Target, a protein-tyrosine-phosphatase from Sedimenticola: MKKKKISLLMVCSANICRSPMAEGLMKRELMMRGLDHLVEVDSAGTHVFKPGHRPDKRAQQVADKGGINIRKLKARMISEEDFQRFDHILAMDEENLHSLQAICPEEYGDKLSLIMSYAPGSDAAEIPDPYFGNLLGFERVQGLLELGCRGLVEHLITRYGFS

Starting minibinder: DVIEEAKKAVEEFKEKYGLKEEGKELQFKMIELKEKDPEYRKRILKIAKKVKEEYEGELSEEAKKELKRIFGFILQYAMIYAEEQQ

A model of the two together, with the target as the first chain:
Amino acid sequence: MKKKKISLLMVCSANICRSPMAEGLMKRELMMRGLDHLVEVDSAGTHVFKPGHRPDKRAQQVADKGGINIRKLKARMISEEDFQRFDHILAMDEENLHSLQAICPEEYGDKLSLIMSYAPGSDAAEIPDPYFGNLLGFERVQGLLELGCRGLVEHLITRYGFS
Amino acid sequence: DVIEEAKKAVEEFKEKYGLKEEGKELQFKMIELKEKDPEYRKRILKIAKKVKEEYEGELSEEAKKELKRIFGFILQYAMIYAEEQQ
Repeated sequence: MKKKKISLLMVCSANICRSPMAEGLMKRELMMRGLDHLVEVDSAGTHVFKPGHRPDKRAQQVADKGGINIRKLKARMISEEDFQRFDHILAMDEENLHSLQAICPEEYGDKLSLIMSYAPGSDAAEIPDPYFGNLLGFERVQGLLELGCRGLVEHLITRYGFS
Repeated sequence: DVIEEAKKAVEEFKEKYGLKEEGKELQFKMIELKEKDPEYRKRILKIAKKVKEEYEGELSEEAKKELKRIFGFILQYAMIYAEEQQ
């Protein structure tokens, strides 16, 4: 009987900017550490207006520069099944976390955290929503996510005894 | 003042349809109901255009934060649909 992967869900509001970028970056970090066979990553949104919508073109562009292809990801709204299925549910900001807490069954509340809570030495507590900004805002989001994802990988190694 | 226009539009819709939601949940509900009120939809899109122009311009970071809080979901929705039209 094969051991199930540890599962992560990256969550922002609309699932077209921050959480697709986080999904891609986390997959890259896991692959670079040889952990992609032990951990799976998905993303969803708390308020998805258009299910199936591809990531914002600016998010795709910035991810491409980092060697990450998120073009085929599709926006989806988080469901009650996600709280049971996923081991860790990572919010991009406090607003996302509050939305998740409002619908999360009490027994799964420990699964919720801010992605930046794993970032070592970071002054930023949240990843800002870049939608209404320019490309530089998306580049800043990617830089913050790199810190958060690296810290999250270290956390998973420690917690699950990965080698 | 585009912030006051956005606030008024949101409150008028909330009262017209007897909505009890607040904040982002109110906006999400309004998006679901927009097809029931074509005149409101036209008003919202007009305000969204003004907000976009002001948002890119000289609004303070506090004003941007407040505008995003009261109108952000509606604005994002309008921009996504404008993107799909062309």

All structures and effects on binding described here are computational predictions, not measurements.

## Mutant 1

Problem: The binder's Phe28 rests against the target's His47, Val48, Phe49 and Met77. What follows from changing phenylalanine 28 to histidine?

Solution: The mutation is predicted to diminish binding. No reliable bound structure emerges, but a smaller, more polar ring probably suits this largely hydrophobic patch less well.

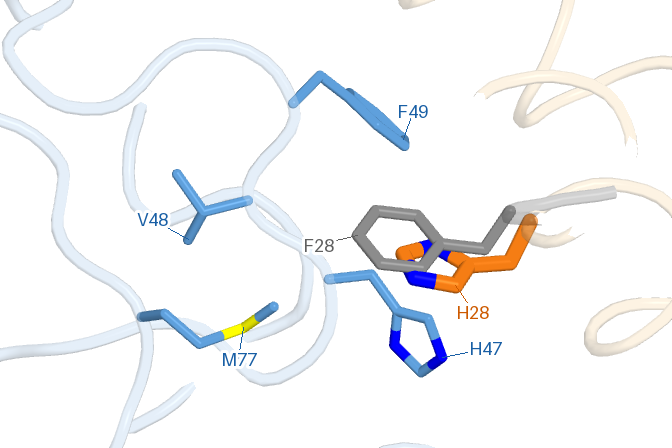
Phenylalanine 28 to histidine, with the old side chain in gray, the new one in orange, and target His47, Val48, Phe49 and Met77 in blue. Only one of the repeated predictions is pictured each time, with dashes for its possible hydrogen bonds; a bond that most other predictions lack is treated as absent in the text.

## Mutant 2

Problem: Binder Ile31 touches target Phe49, and binder Glu84 forms a salt bridge with target Lys50. How does isoleucine 31 to tryptophan fare alongside glutamate 84 to glutamine?

Solution: The predicted effect is strongly negative. The binder's placement becomes uncertain; crowding by tryptophan, loss of the charge pair, or both could be responsible.

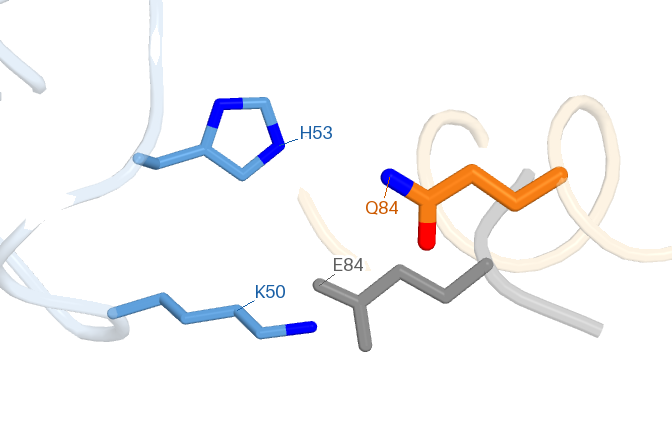
Glutamate 84 to glutamine, with target Lys50 and His53.

## Mutant 3

Problem: Binder Gln76 lies against target Phe49 and Tyr131. What does glutamine 76 to arginine do?

Solution: It is expected to hurt. The new contacts cannot be assigned reliably, though a longer, charged side chain may fit poorly beside these rings.

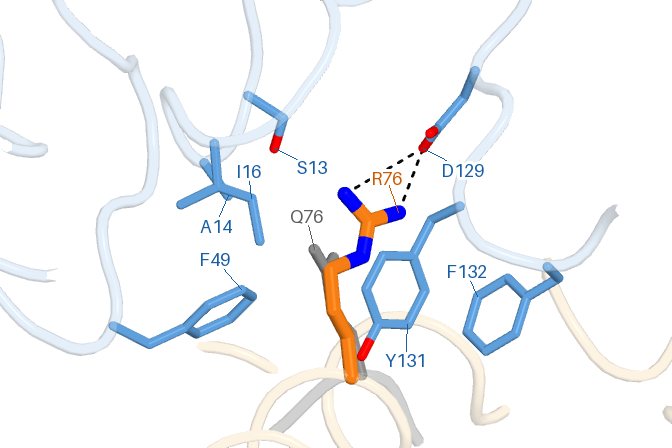
Glutamine 76 to arginine, with target residues including Phe49, Asp129 and Tyr131.

## Mutant 4

Problem: Binder Glu83 has no consistent contact with the target. Does glutamate 83 to leucine matter?

Solution: This mutation is predicted to diminish binding sharply. The complex is no longer modelled with confidence, and the original contacts offer no explanation.

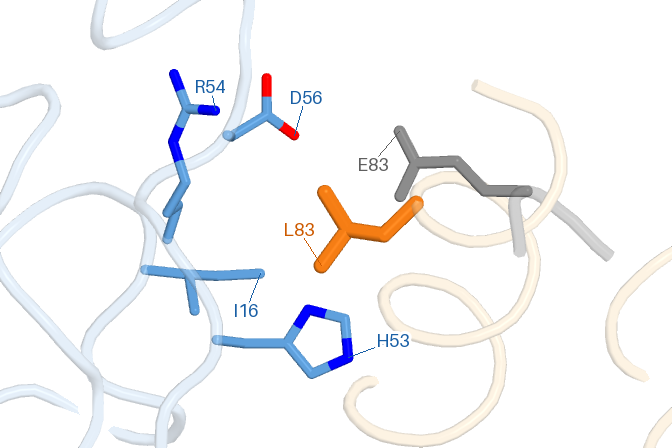
Glutamate 83 to leucine, with target Ile16, His53, Arg54 and Asp56.

## Mutant 5

Problem: Phe73, in the binder's fifth helix, touches target His47. What comes of changing phenylalanine 73 to leucine?

Solution: The change is predicted to boost binding, and this mutant becomes the working design. Leu73 touches both His47 and Phe49 of the target, while binder Lys24 gains a hydrogen bond to target Ser13 and contact with His47. The smaller side chain may let the surfaces settle closer.

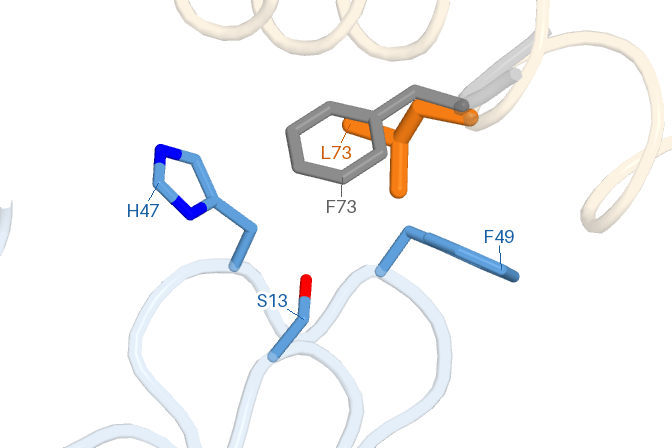
Phenylalanine 73 to leucine, with target Ser13, His47 and Phe49.

## Mutant 6

Problem: Binder Glu25 leans on target His47 and hydrogen-bonds to it. What is the effect of glutamate 25 to aspartate?

Solution: The predicted effect is positive, so Asp25 joins the working design. It keeps the hydrogen bond without the packing, perhaps making that bond with less flexibility to surrender.

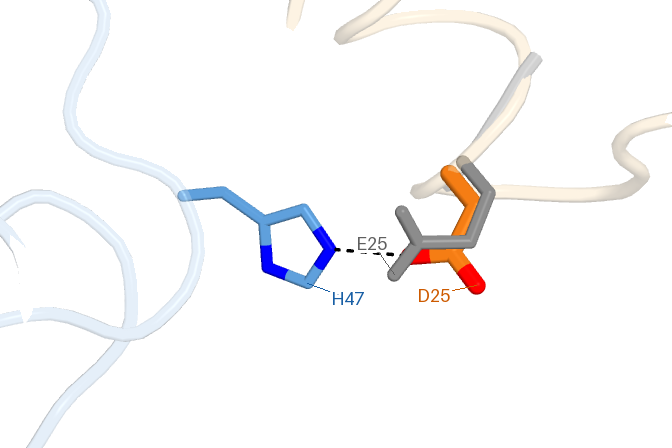
Glutamate 25 to aspartate, with target His47.

## Mutant 7

Problem: Binder Gln76 contacts the rings of target Phe49 and Tyr131. How does glutamine 76 to phenylalanine fare?

Solution: It is expected to hurt badly. Phe76 retains target Tyr131 and reaches Ala14 and Ile16, but leaves Phe49. The rigid ring apparently cannot reproduce glutamine's fit.

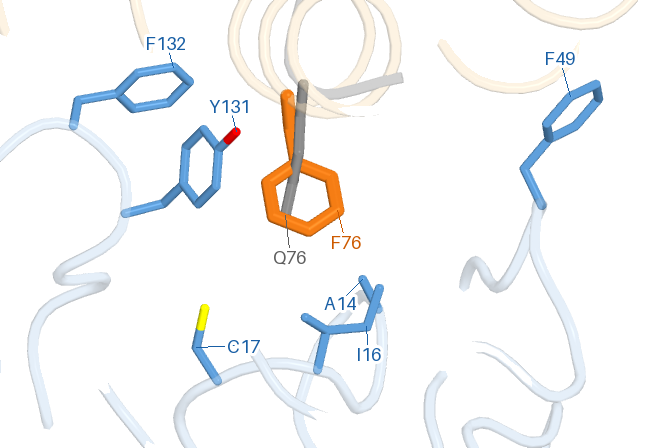
Glutamine 76 to phenylalanine, with target residues including Ala14, Ile16, Phe49 and Tyr131.

## Mutant 8

Problem: Binder Glu54 has no regular partner on the target, whereas binder Leu73 meets target His47 and Phe49. What happens with glutamate 54 to tyrosine plus leucine 73 to isoleucine?

Solution: Together they are predicted to diminish binding greatly. No dependable binding arrangement is found. Isoleucine's branch near the backbone might disturb packing, but neither mutation is tested alone.

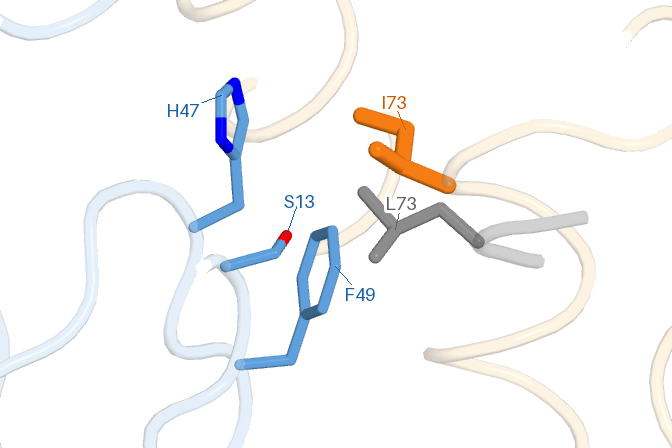
Leucine 73 to isoleucine, with target Ser13, His47 and Phe49.

## Mutant 9

Problem: Binder Gly72 grazes target Phe132, and binder Gln76 meets target Phe49 and Tyr131. What results from glycine 72 to tryptophan with glutamine 76 to leucine?

Solution: The predicted effect is negative. Trp72 contacts target Asp129 and Phe132 and hydrogen-bonds to the former, while Leu76 keeps glutamine's partners. These contacts do not explain the decline; the added bulk or the missing amide may carry a cost.

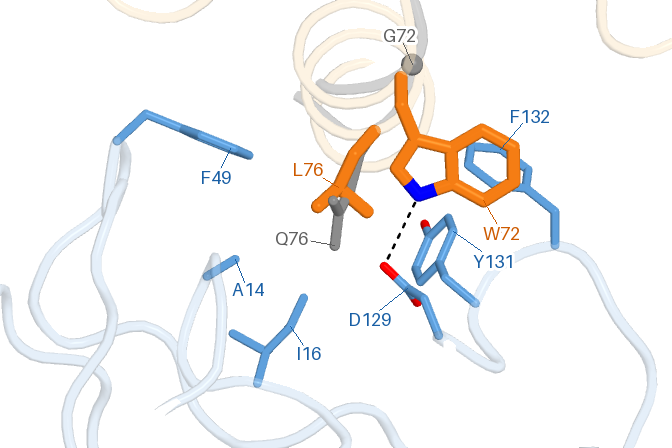
Glycine 72 to tryptophan and glutamine 76 to leucine, with target residues including Phe49, Asp129, Tyr131 and Phe132.

## Mutant 10

Problem: Binder Leu73 sits against target His47 and Phe49. What does leucine 73 to threonine do?

Solution: Threonine is expected to hurt. It loses target His47 and only brushes Phe49, suggesting that it is too short and polar to fill leucine's place.

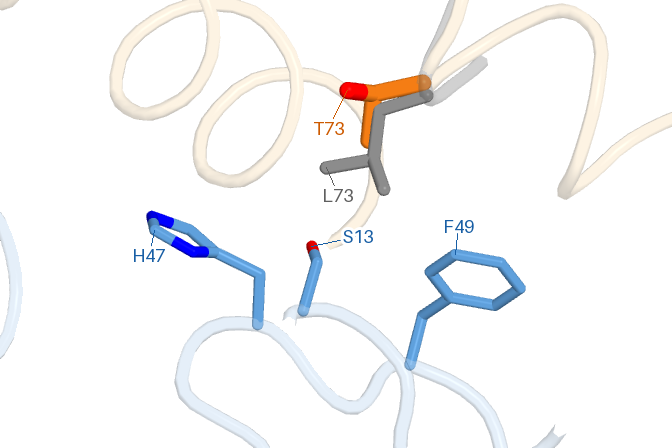
Leucine 73 to threonine, with target Ser13, His47 and Phe49.

## Mutant 11

Problem: Binder Met79 spans target Tyr131 and Phe132. How does methionine 79 to leucine compare?

Solution: The predicted effect is roughly neutral, and the working design keeps methionine. Leu79 touches only target Phe132, so contact with Tyr131 from this position seems dispensable.

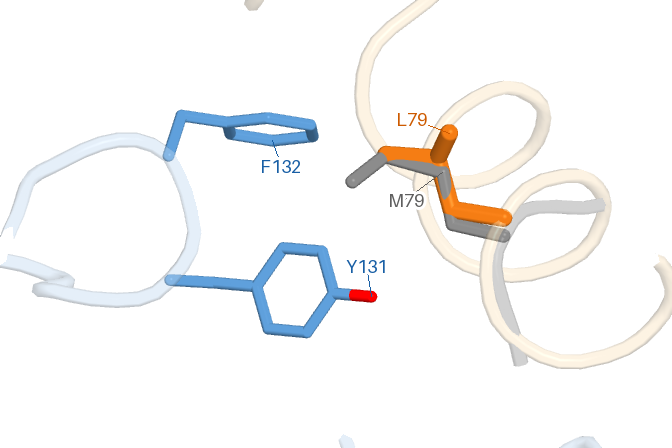
Methionine 79 to leucine, with target Tyr131 and Phe132.

## Mutant 12

Problem: Binder Tyr55 rests on target Phe132, which binder Gly72 just reaches. What follows from tyrosine 55 to isoleucine with glycine 72 to valine?

Solution: The pair is expected to hurt severely. Its contacts are too uncertain to describe. Removing a ring or adding a branched side chain could each upset the fit around target Phe132.

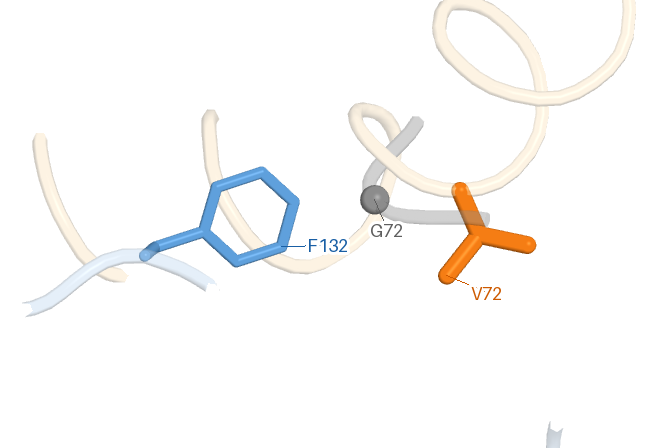
Glycine 72 to valine, with target Phe132 and the mutant superimposed on the working design's pose.

## Mutant 13

Problem: Binder Lys34 makes no lasting target contact, and binder Tyr55 touches target Phe132. What about lysine 34 to isoleucine with tyrosine 55 to phenylalanine?

Solution: The combination is expected to help, and both mutations are carried forward. Phe55 keeps the contact with target Phe132, while Ile34 gains none. A more hydrophobic ring may suit that partner, but the two contributions cannot be separated.

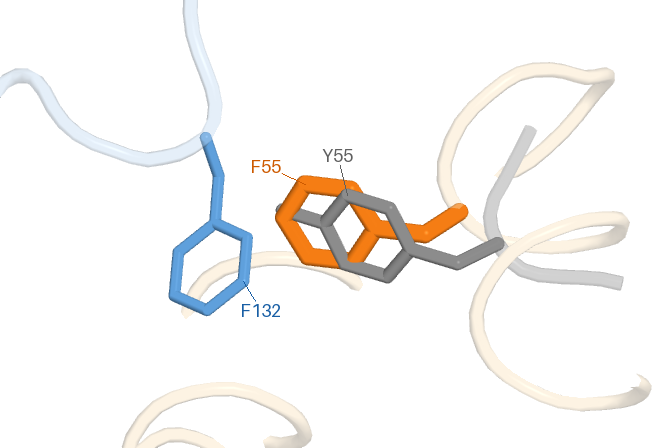
Tyrosine 55 to phenylalanine, with target Phe132.

## Mutant 14

Problem: Arg43, in the binder's third helix, has no stable contact with the target. What does arginine 43 to tyrosine do?

Solution: It is predicted to boost binding and enters the working design. Tyr43 also stays off the target, so direct contacts do not account for the gain.

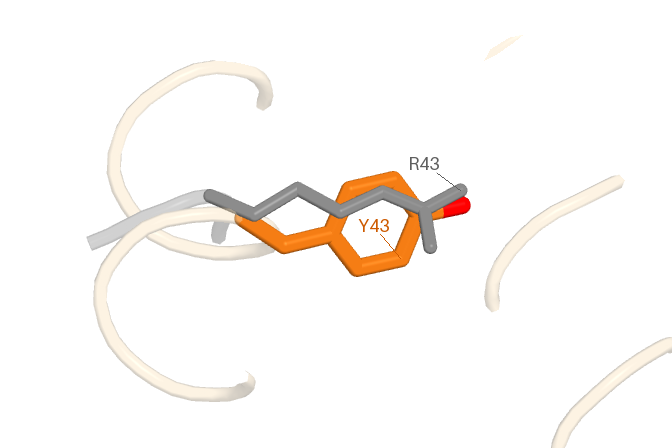
Arginine 43 to tyrosine, with no target residue near enough to show.

## Mutant 15

Problem: Binder Lys24 forms a salt bridge with target Glu95, hydrogen-bonds to Ser13 and touches His47; binder Glu84 pairs with target Lys50. How does lysine 24 to alanine fare with glutamate 84 to arginine?

Solution: The predicted effect is negative and large. Ala24 retains only target His47, and Arg84 presses a positive charge against target Lys50. Both salt bridges disappear and repulsion is likely, though each mutation's share is unknown.

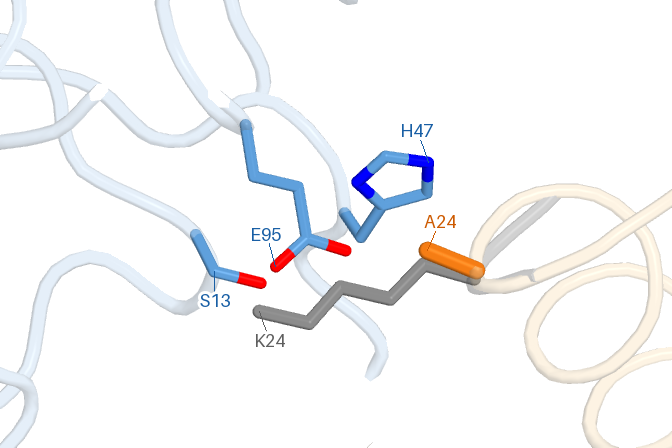
Lysine 24 to alanine, with target Ser13, His47 and Glu95.

## Mutant 16

Problem: Binder Lys24 engages target Ser13, His47 and Glu95. What happens with lysine 24 to phenylalanine alone?

Solution: The mutation is predicted to diminish binding. Phe24 touches the same target residues without the hydrogen bond or salt bridge, which suggests that lysine's charged tip matters beyond filling space.

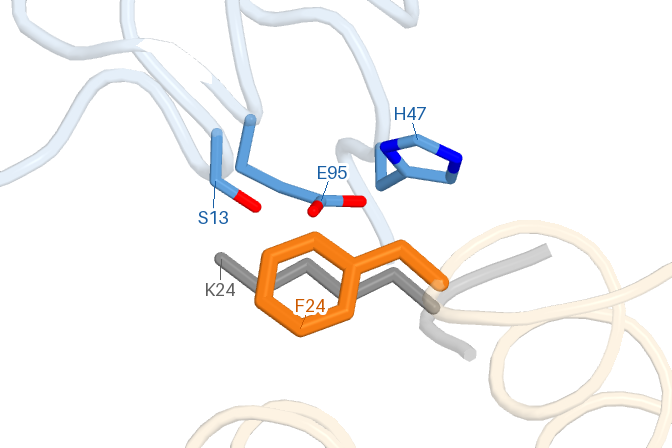
Lysine 24 to phenylalanine, with target Ser13, His47 and Glu95.

## Mutant 17

Problem: Binder Gln76 still adjoins target Phe49 and Tyr131. What is the effect of glutamine 76 to valine?

Solution: Valine is expected to hurt. It keeps both partners and adds target Phe132, but binder Met79 loses its own contact with that ring. Given the other replacements here, glutamine's combination of length and neutral polarity may be what fits.

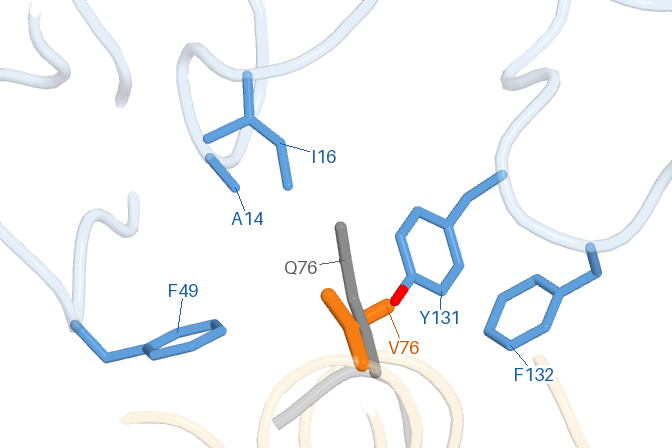
Glutamine 76 to valine, with target residues including Phe49, Tyr131 and Phe132.

## What the predictions favor

The best design is mutant 14, whose predicted binding is far better than that of the start. It combines glutamate 25 to aspartate, lysine 34 to isoleucine, arginine 43 to tyrosine, tyrosine 55 to phenylalanine and phenylalanine 73 to leucine.

Final sequence: DVIEEAKKAVEEFKEKYGLKEEGKDLQFKMIELIEKDPEYRKYILKIAKKVKEEFEGELSEEAKKELKRIFGLILQYAMIYAEEQQ

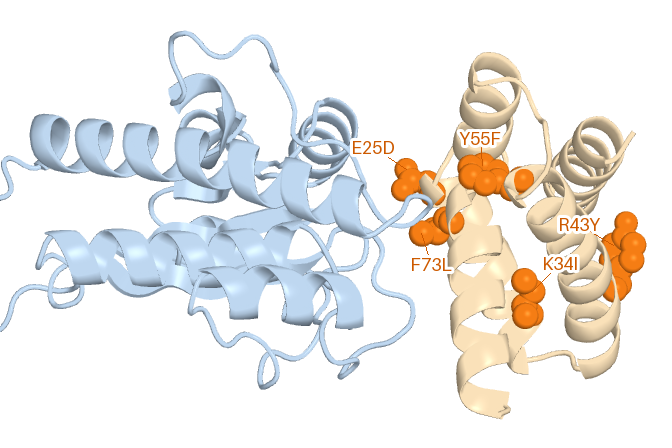
The final complex, with the target in pale blue, the binder in pale orange and the mutated side chains as orange spheres.

The predictions favor mostly hydrophobic packing around two target rings. Target Phe49 is covered by binder Phe28, Ile31, Leu73, Gln76, Tyr77 and Ile80, and target Phe132 by binder Phe55, Lys68, Leu75 and Met79. The preferred binder side chains are a nonpolar ring at 28, leucine at 73, glutamine at 76 and probably an aromatic ring at 55, while 79 accepts methionine or leucine.

Around this packing, the models favor complementary polar groups: binder Lys24 for target Glu95 and Ser13, a short acid at binder position 25 for target His47, and probably an acid at 84 for target Lys50.

They disfavor histidine at binder position 28, threonine at 73, phenylalanine at 24, and arginine or hydrophobic replacements at 76. Enlarging binder Ile31 or Gly72 is suspect, though tested only in pairs. Binder positions without direct contacts also deserve care, since tyrosine at 43 is expected to help and leucine at 83 to hurt greatly.